# Substitutions in a minibinder against a Rhodospirillales PAS domain-containing protein

The target is a PAS domain-containing protein from Rhodospirillales.

Target sequence: MVMAALEGIPDEVCTEVSFFCDYWQRLKGEAFLPSCATLDPLDFFVYLSRVFIAEGRTVDDLRIRLAGTTYRELYGFEITAKRIAELIPFEKRQDLLSSYARCLEEKKPVYEVSTMTWRERGSEVTYERILLPFGSAEQGVERILGFAQFYDSDGRKLFS

Starting binder: KLSLEEAKEIFKELYSSFSYPDDDDFWEFLIRFAEFLKKNTSKDEEEFGPELTKELKEILKNQ

Predicted structure:
């Protein structure tokens, strides 16, 4: 495993987050941002259940374009087309919307460790999440590719 | 339980049976197929995934 030295990303992240960081850097190359045209879901087929795509120009406009099946399981409903702001519980909004805002504004990957409620089970899960911006210098961020690894209360990986 | 070869044949049949007018339709197809495989194989992501990913790309390249 090769960890790319990305600003703001810890040296030790899970294998899957490391994969997405390396993927993003490879697609970006020397460009300002990797273009949306380079996204190929087959490149991360085995992780697809834990992937989502968000689109929007501002944090308030961000919506889930596509989401893997893990998110339906956790939220208890299909999250496609929902605004991201609607999906974040009130008490976590300052930190979590800040992460999306930084991704849009700084045009760089954003790593976050947090918790959420598995709705139908009433239990808390921990996640580590990477947000990866795609777009161009002319248009800014057009899509955010998100991936999250989930853990139960004992630290065991979920949904993998 | 499905073997890799059976999974490939199912992929080919399903992919050829539908149309994909935009990228979202193809993403939804892949999401559903990945979930189908997870439910119908005893192998985990590490054992099954990388080989299948390579083979699926080859199938699509030849379409």
């Amino acid at each position: 495993m090769v960890m790319a030295a990305l600003e703001g990303i810890p040296d030790e992240v899970c294998t899957e987050v490391s994969f997405f960081c390396d993927y993003w850097q490879r697609l970006k190359g020397e460009a300002f941002l990797p273009s949306c045209a380079t996204l190929d879901p087959l490149d991360f087929f085995v992780y697809l259940s834990r992937v989502f795509i968000a689109e929007g120009r501002t944090v308030d406009d961000l919506r889930i374009r596509l989401a893997g099946t893990t998110y339906r399981e956790l939220y208890g409903f299909e999250i496609t087309a929902k605004r991201i702001a609607e999906l974040i519980p009130f008490e976590k909004r300052q930190d979590l919307l800040s992460s999306y805002a930084r991704c849009l504004e700084e045009k760089k990957p954003v790593y976050e460790v947090s918790t959420m409620t598995w709705r139908e089970r009433g239990s808390e899960v921990t996640y580590e999440r990477i947000l990866l911006p795609f777009g161009s210098a002319e248009q800014g961020v057009e899509r955010i590719l998100g991936f999250a690894q989930f853990y139960d209360s004992d630290g065991r990986k979920l949904f993998s | 339980k499905l073997s890799l070869e059976e999974a490939k044949e199912i992929f080919k049949e399903l992919y050829s049976s539908f149309s994909y007018p935009d990228d979202d339709d193809f993403w939804e197809f892949l999401i559903r197929f990945a979930e189908f495989l997870k439910k119908n194989t005893s192998k985990d992501e590490e054992e099954f995934g990388p080989e299948l990913t390579k083979e699926l790309k080859e199938i699509l390249k030849n379409q």

All structures and binding outcomes here are computed predictions, and none comes from an experiment.

## Round 1: E35L

Computed for E35L: weaker binding to the target. In the starting design, E35 on binder helix 2 hydrogen bonds to target T69. Leucine cannot make that bond, which may explain the loss, but the variant's placement is too uncertain to read new contacts. The starting design remains the current lead.

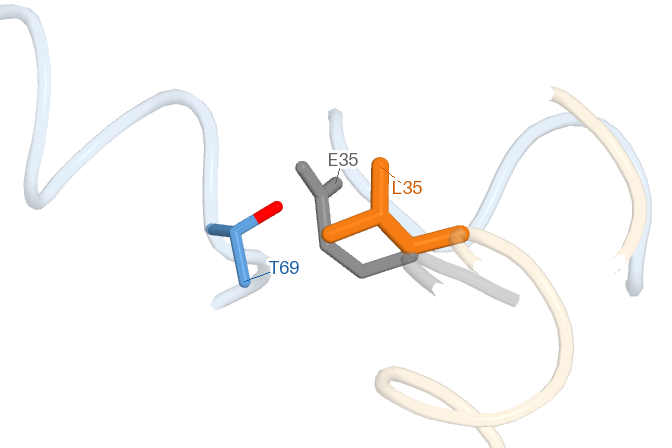
E35L beside target T69, with the old side chain in gray, the new one in orange and the target in blue. Dashes in these pictures mark polar contacts in a single prediction; the text counts only contacts that most of the models share.

## Round 2: L56R

The short version for L56R: worse predicted binding. L56 on binder helix 3 rests against target L42 and F45, a greasy patch that probably accommodates a charge poorly. The arginine variant has no reliable docking position and is dropped.

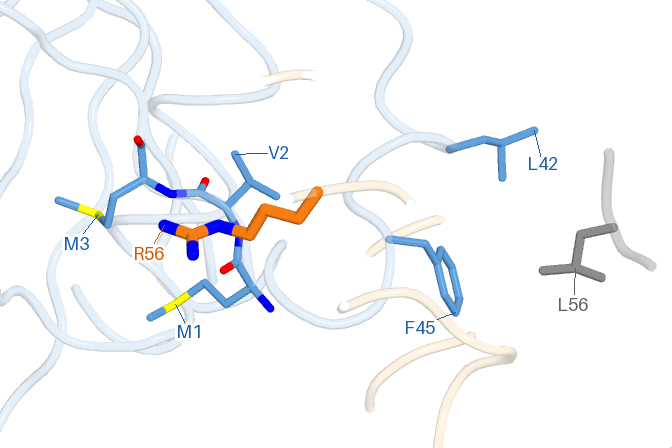
L56R overlaid on the earlier design's pose, with target M1, V2, M3, L42 and F45.

## Round 3: G49L

G49L makes predicted binding stronger. Glycine at this helix 3 position only grazes target V46, whereas leucine packs against it. The added hydrophobic contact plausibly helps, as may leucine's greater preference for a helix. G49L is carried forward in the current lead.

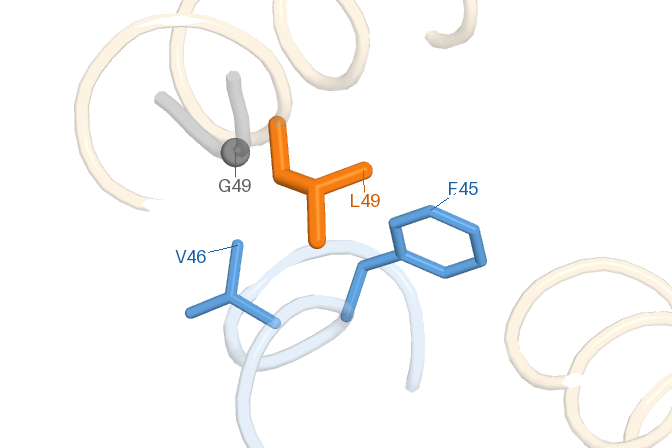
G49L with target F45 and V46.

## Round 4: K57A

Computed for K57A: a weaker hold on the target. K57 on binder helix 3 lies against target L42 and forms a salt bridge with target D43. Alanine loses the bridge and hardly reaches L42, and binder L56 loses its L42 contact too. Both the charge and the length of lysine may matter, and it stays.

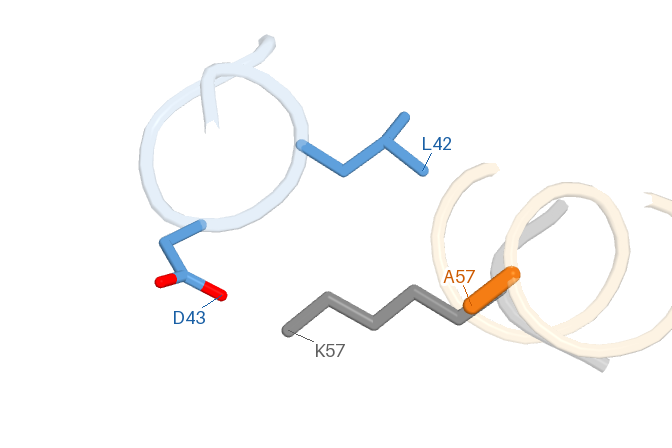
K57A with target L42 and D43.

## Round 5: W27F

The short version for W27F: binding is expected to be worse. W27 on binder helix 2 sits among target L39, P41, F44, L48, I53 and L66. Phenylalanine keeps all but L39, though its smaller ring probably fills the space less well. Elsewhere, binder T53 meets target F45, and binder D24 gains a salt bridge to target R143 while nearing the like charge of target E55. Tryptophan is retained.

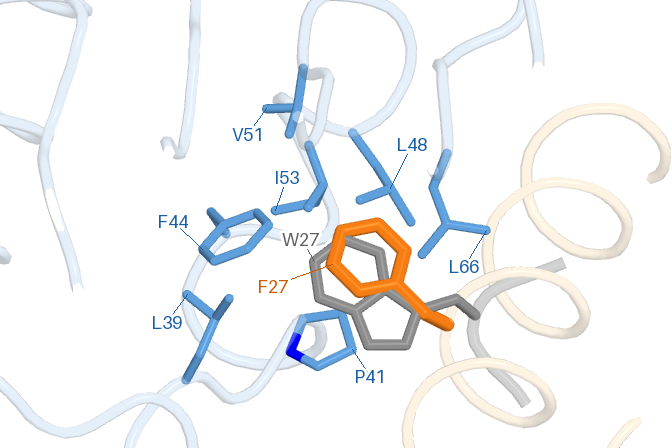
W27F among target L39, P41, F44, L48, V51, I53 and L66.

## Round 6: L56Y

L56Y makes modelled binding far weaker. In the current lead, binder L56 contacts target L42. The tyrosine variant cannot be placed with confidence, so it is only an inference that a rigid ring with a polar tip fits badly here. The substitution is discarded.

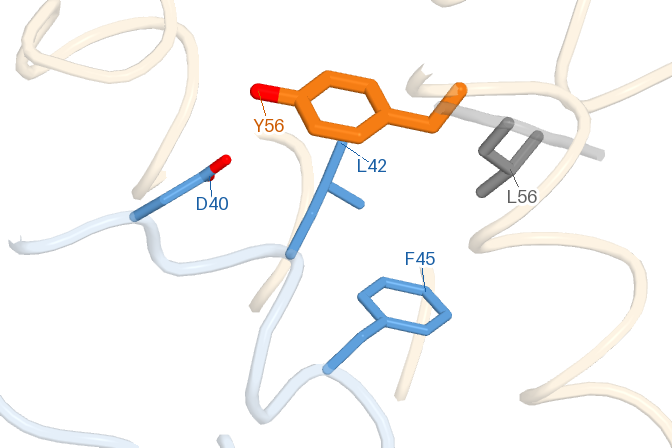
L56Y overlaid on the earlier design's pose, with target D40, L42 and F45.

## Round 7: A34Q

Computed for A34Q: tighter binding to the target. A34 on binder helix 2 simply touches target F45. Glutamine keeps that contact and hydrogen bonds to the target backbone at F45, V46 and S49, so the gain likely comes from an amide reaching polar groups that a methyl cannot satisfy. Binder T53 also picks up target F45, while binder I31 leaves target G68. A34Q joins G49L in the current lead.

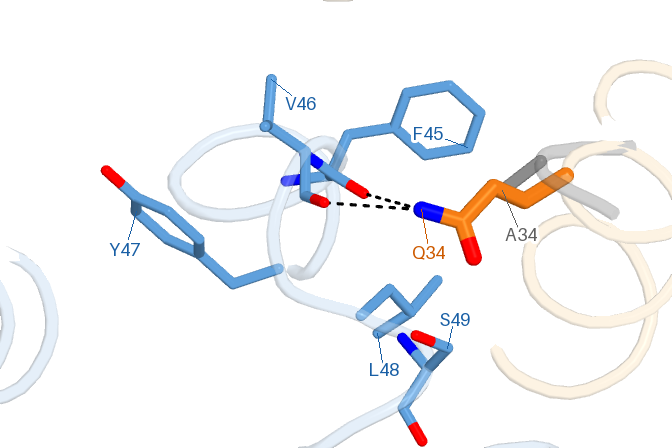
A34Q with target F45, V46, Y47, L48 and S49.

## Round 8: L56M

The short version for L56M: better predicted binding. Methionine touches target L42 and F45 just as leucine does, and binder L60 loses its contact with L42, so the contacts alone don't explain the gain. A flexible, unbranched, nonpolar chain may settle onto this patch better than leucine, arginine or tyrosine. The current lead becomes G49L+A34Q+L56M.

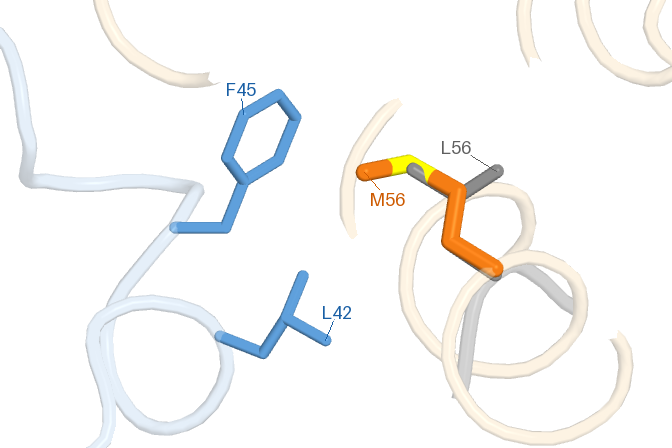
L56M with target L42 and F45.

## Round 9: W27F

On this updated background, W27F makes predicted binding weaker. Both rings contact target P41, F44, L48, I53 and L66. Binder D24 gains a salt bridge to target R143, but binder Q34 loses its bond to the target V46 backbone. As in round 5, the larger ring seems the better fit, and W27 stays.

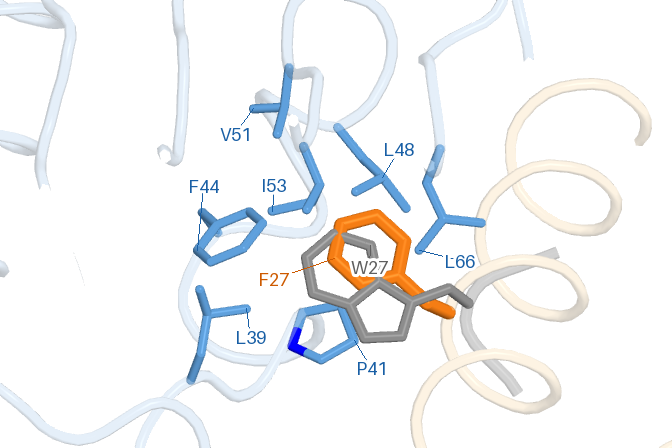
W27F surrounded by target L39, P41, F44, L48, V51, I53 and L66.

## Round 10: T53A

Computed for T53A: essentially unaltered binding. Either residue at this helix 3 position contacts target F45, suggesting that the threonine hydroxyl adds little. A new salt bridge between binder K57 and target D40 brings no clear net benefit, and the current lead keeps T53.

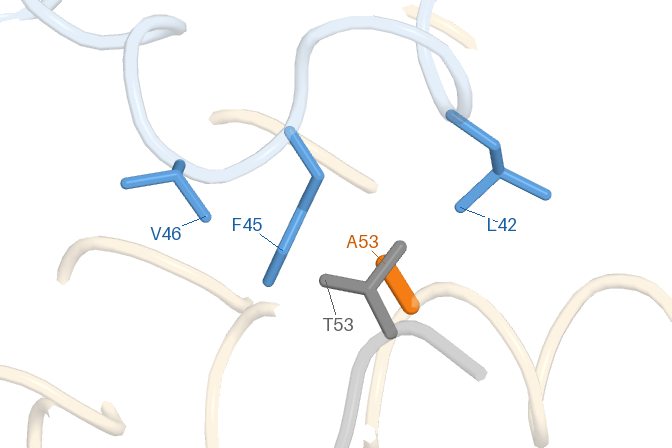
T53A with target L42, F45 and V46.

## Round 11: Q34S

The short version for Q34S: far worse predicted binding. Serine still touches target F45 but makes none of glutamine's backbone hydrogen bonds, presumably because it is too short. Binder T53 also comes off F45. New contacts from binder E35 to target T69 and from binder L49 to target V46 do not compensate, so Q34 stays.

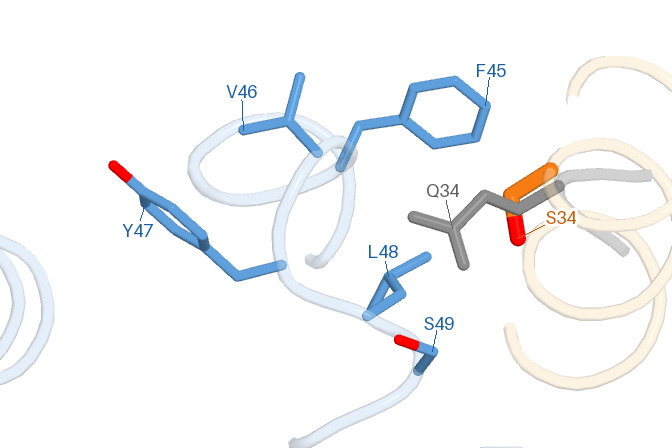
Q34S with target F45, V46, Y47, L48 and S49.

## Round 12: E55L

E55L makes no real difference to modelled binding. Neither residue at this spot on binder helix 3 engages the target consistently, which probably explains the tolerance. Binder L60 regains target L42, but the substitution is not kept.

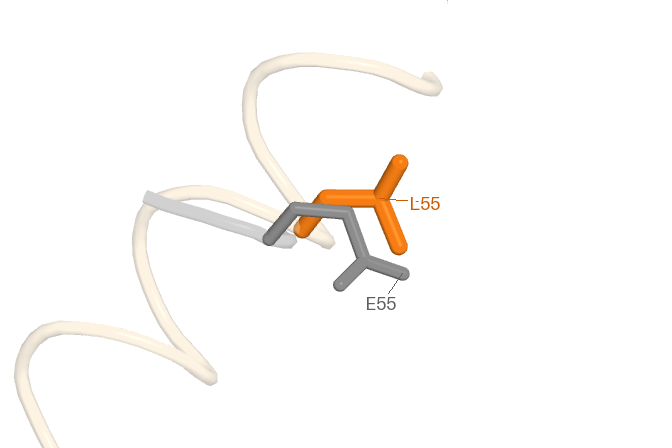
E55L, with no target residue near enough to show.

## Round 13: R32P

Computed for R32P: weaker binding, although neither residue holds a contact with the target. Proline lacks the backbone NH that a helix needs and may distort binder helix 2, which carries W27 and Q34. Consistent with that, Q34 loses its bond to target S49, and binder T53 leaves target F45.

Salt bridges appear from binder D24 and E28 to target R143 and R65, respectively, and binder L49 meets target V46. These are apparently not enough, and R32 stays.

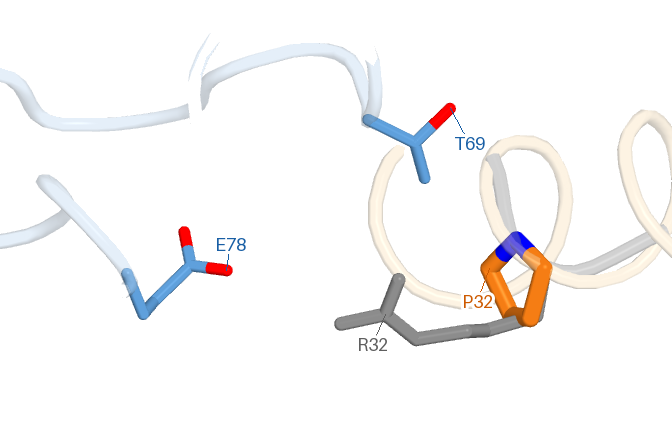
R32P with target T69 and E78.

## Round 14: E46D

The short version for E46D: no change expected. This binder loop position has no lasting contact with the target before or after, and the shorter side chain keeps the same charge. The current lead stands.

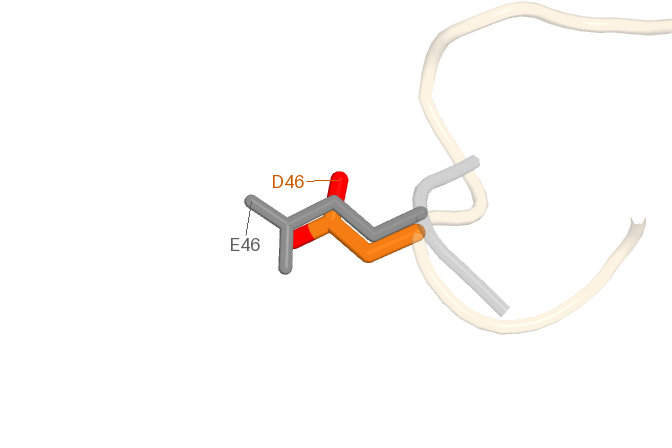
E46D, with no target residue within drawing range.

## Round 15: K38N

K38N leaves predicted binding about the same. K38 on binder helix 2 hydrogen bonds to target S49, while asparagine finds no regular partner. Binder E28 also slips off target L66. Neither contact appears essential, but the substitution is not adopted.

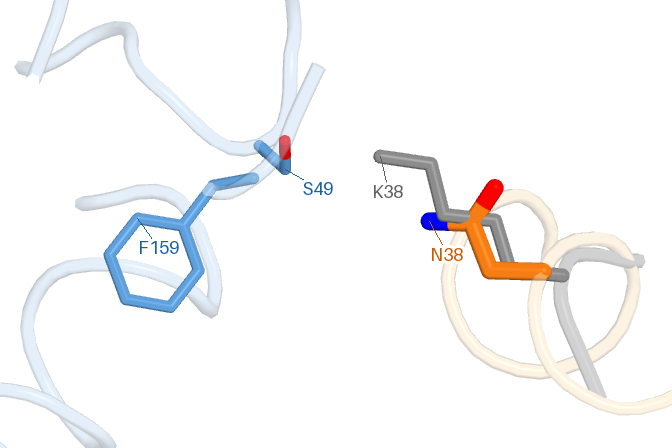
K38N with target S49 and F159.

## Round 16: L30M

Computed for L30M: much the same binding. L30 on binder helix 2 touches target P41, L42 and F45, and methionine keeps P41 and F45. Binder E28, Q34 and T53 lose their contacts with target L66, S49 and F45, respectively, and it is unclear why this costs so little. The current lead keeps leucine.

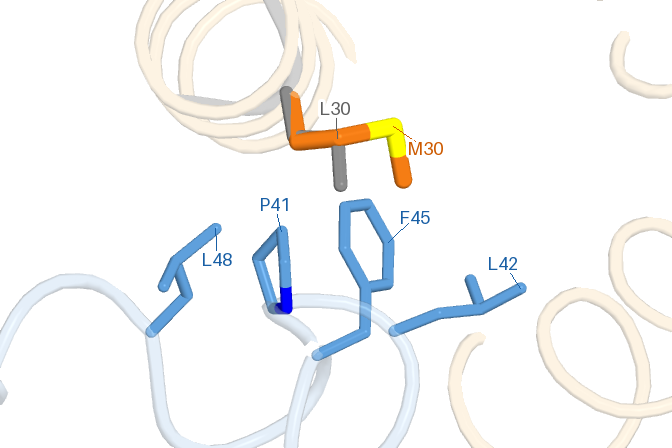
L30M with target P41, L42, F45 and L48.

## Round 17: E28R

The short version for E28R: no appreciable change in predicted binding. E28 on binder helix 2 leans on target L66, which arginine only brushes. Tolerance of a charge reversal suggests a peripheral position, and E28 is left in place.

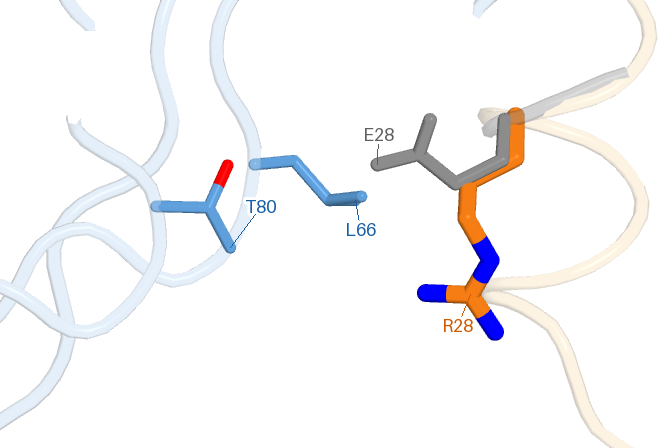
E28R with target L66 and T80.

## Round 18: Q34N

Q34N makes computed binding little different. Asparagine still rests on target F45 and bonds to its backbone, but gives up the bonds to target V46 and S49. Set beside alanine and serine, this suggests that what counts is an amide reaching the F45 backbone. The current lead keeps glutamine.

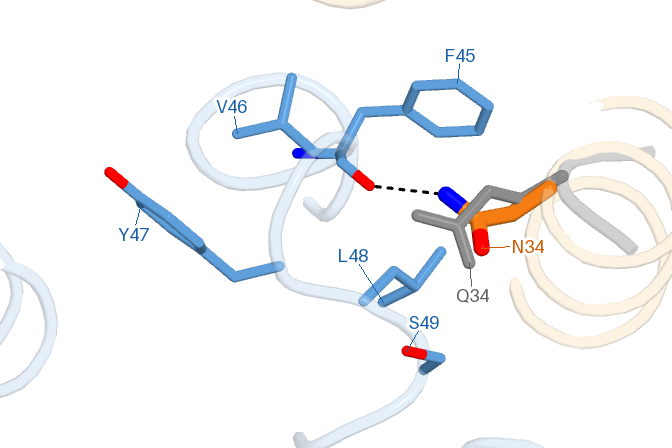
Q34N with target F45, V46, Y47, L48 and S49.

## Round 19: L37Y

Computed for L37Y: weaker binding to the target. L37 on binder helix 2 sits against target F45, whereas tyrosine makes no stable contact, perhaps because its ring cannot fit the same space. Binder L49 gains target F45 and V46, and binder L60 gains target L42, without making up the difference. L37Y is dropped.

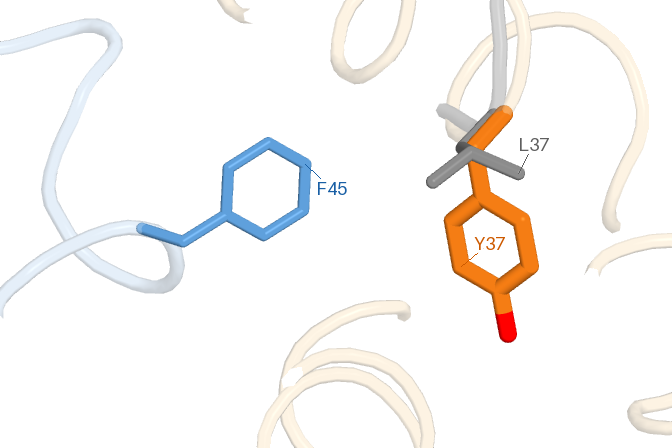
L37Y with target F45.

## The final design: G49L+A34Q+L56M

The best design overall carries G49L+A34Q+L56M. It is predicted to bind far better than the start, and its interface is modelled with confidence.

Final binder: KLSLEEAKEIFKELYSSFSYPDDDDFWEFLIRFQEFLKKNTSKDEEEFLPELTKEMKEILKNQ

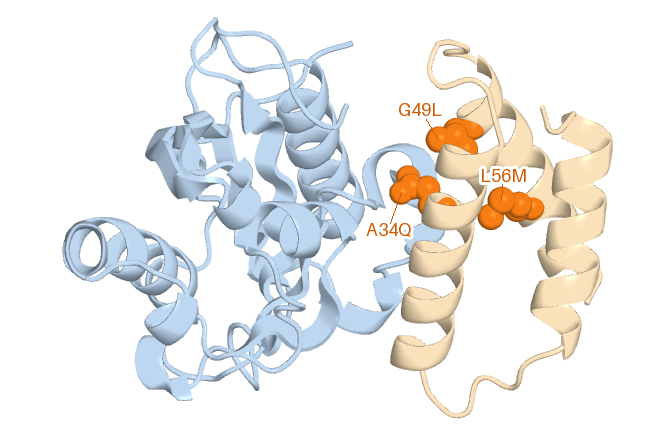
The final complex, with the target in pale blue, the binder in pale orange and the side chains from G49L+A34Q+L56M as orange spheres.

## What this target wants from a binder

The predictions favor a hydrophobic face built from binder helices 2 and 3. Position 27 does better with tryptophan than phenylalanine against target P41, F44, L48, I53 and L66. Around target L42 and F45, they favor nonpolar side chains without rings: methionine at binder position 56, leucine at 37, and either at 30. Leucine beats glycine at binder position 49, although its contact with target V46 does not persist in the final model, so helix stability may be part of its value.

The favored polar residues are glutamine or asparagine at binder position 34, to reach the target F45 backbone, and lysine at 57, to pair with target D43. Glutamate is preferred to leucine at binder position 35, beside target T69. Binder D24 forms a salt bridge with target R65, but its contribution is untested.

Binder positions 28, 38, 46, 53 and 55 tolerate the substitutions tried, with no predicted gain. The predictions argue against arginine at 56, tyrosine at 37 or 56, very short side chains at 34 or 57, and proline within helix 2, even at a position that does not touch the target.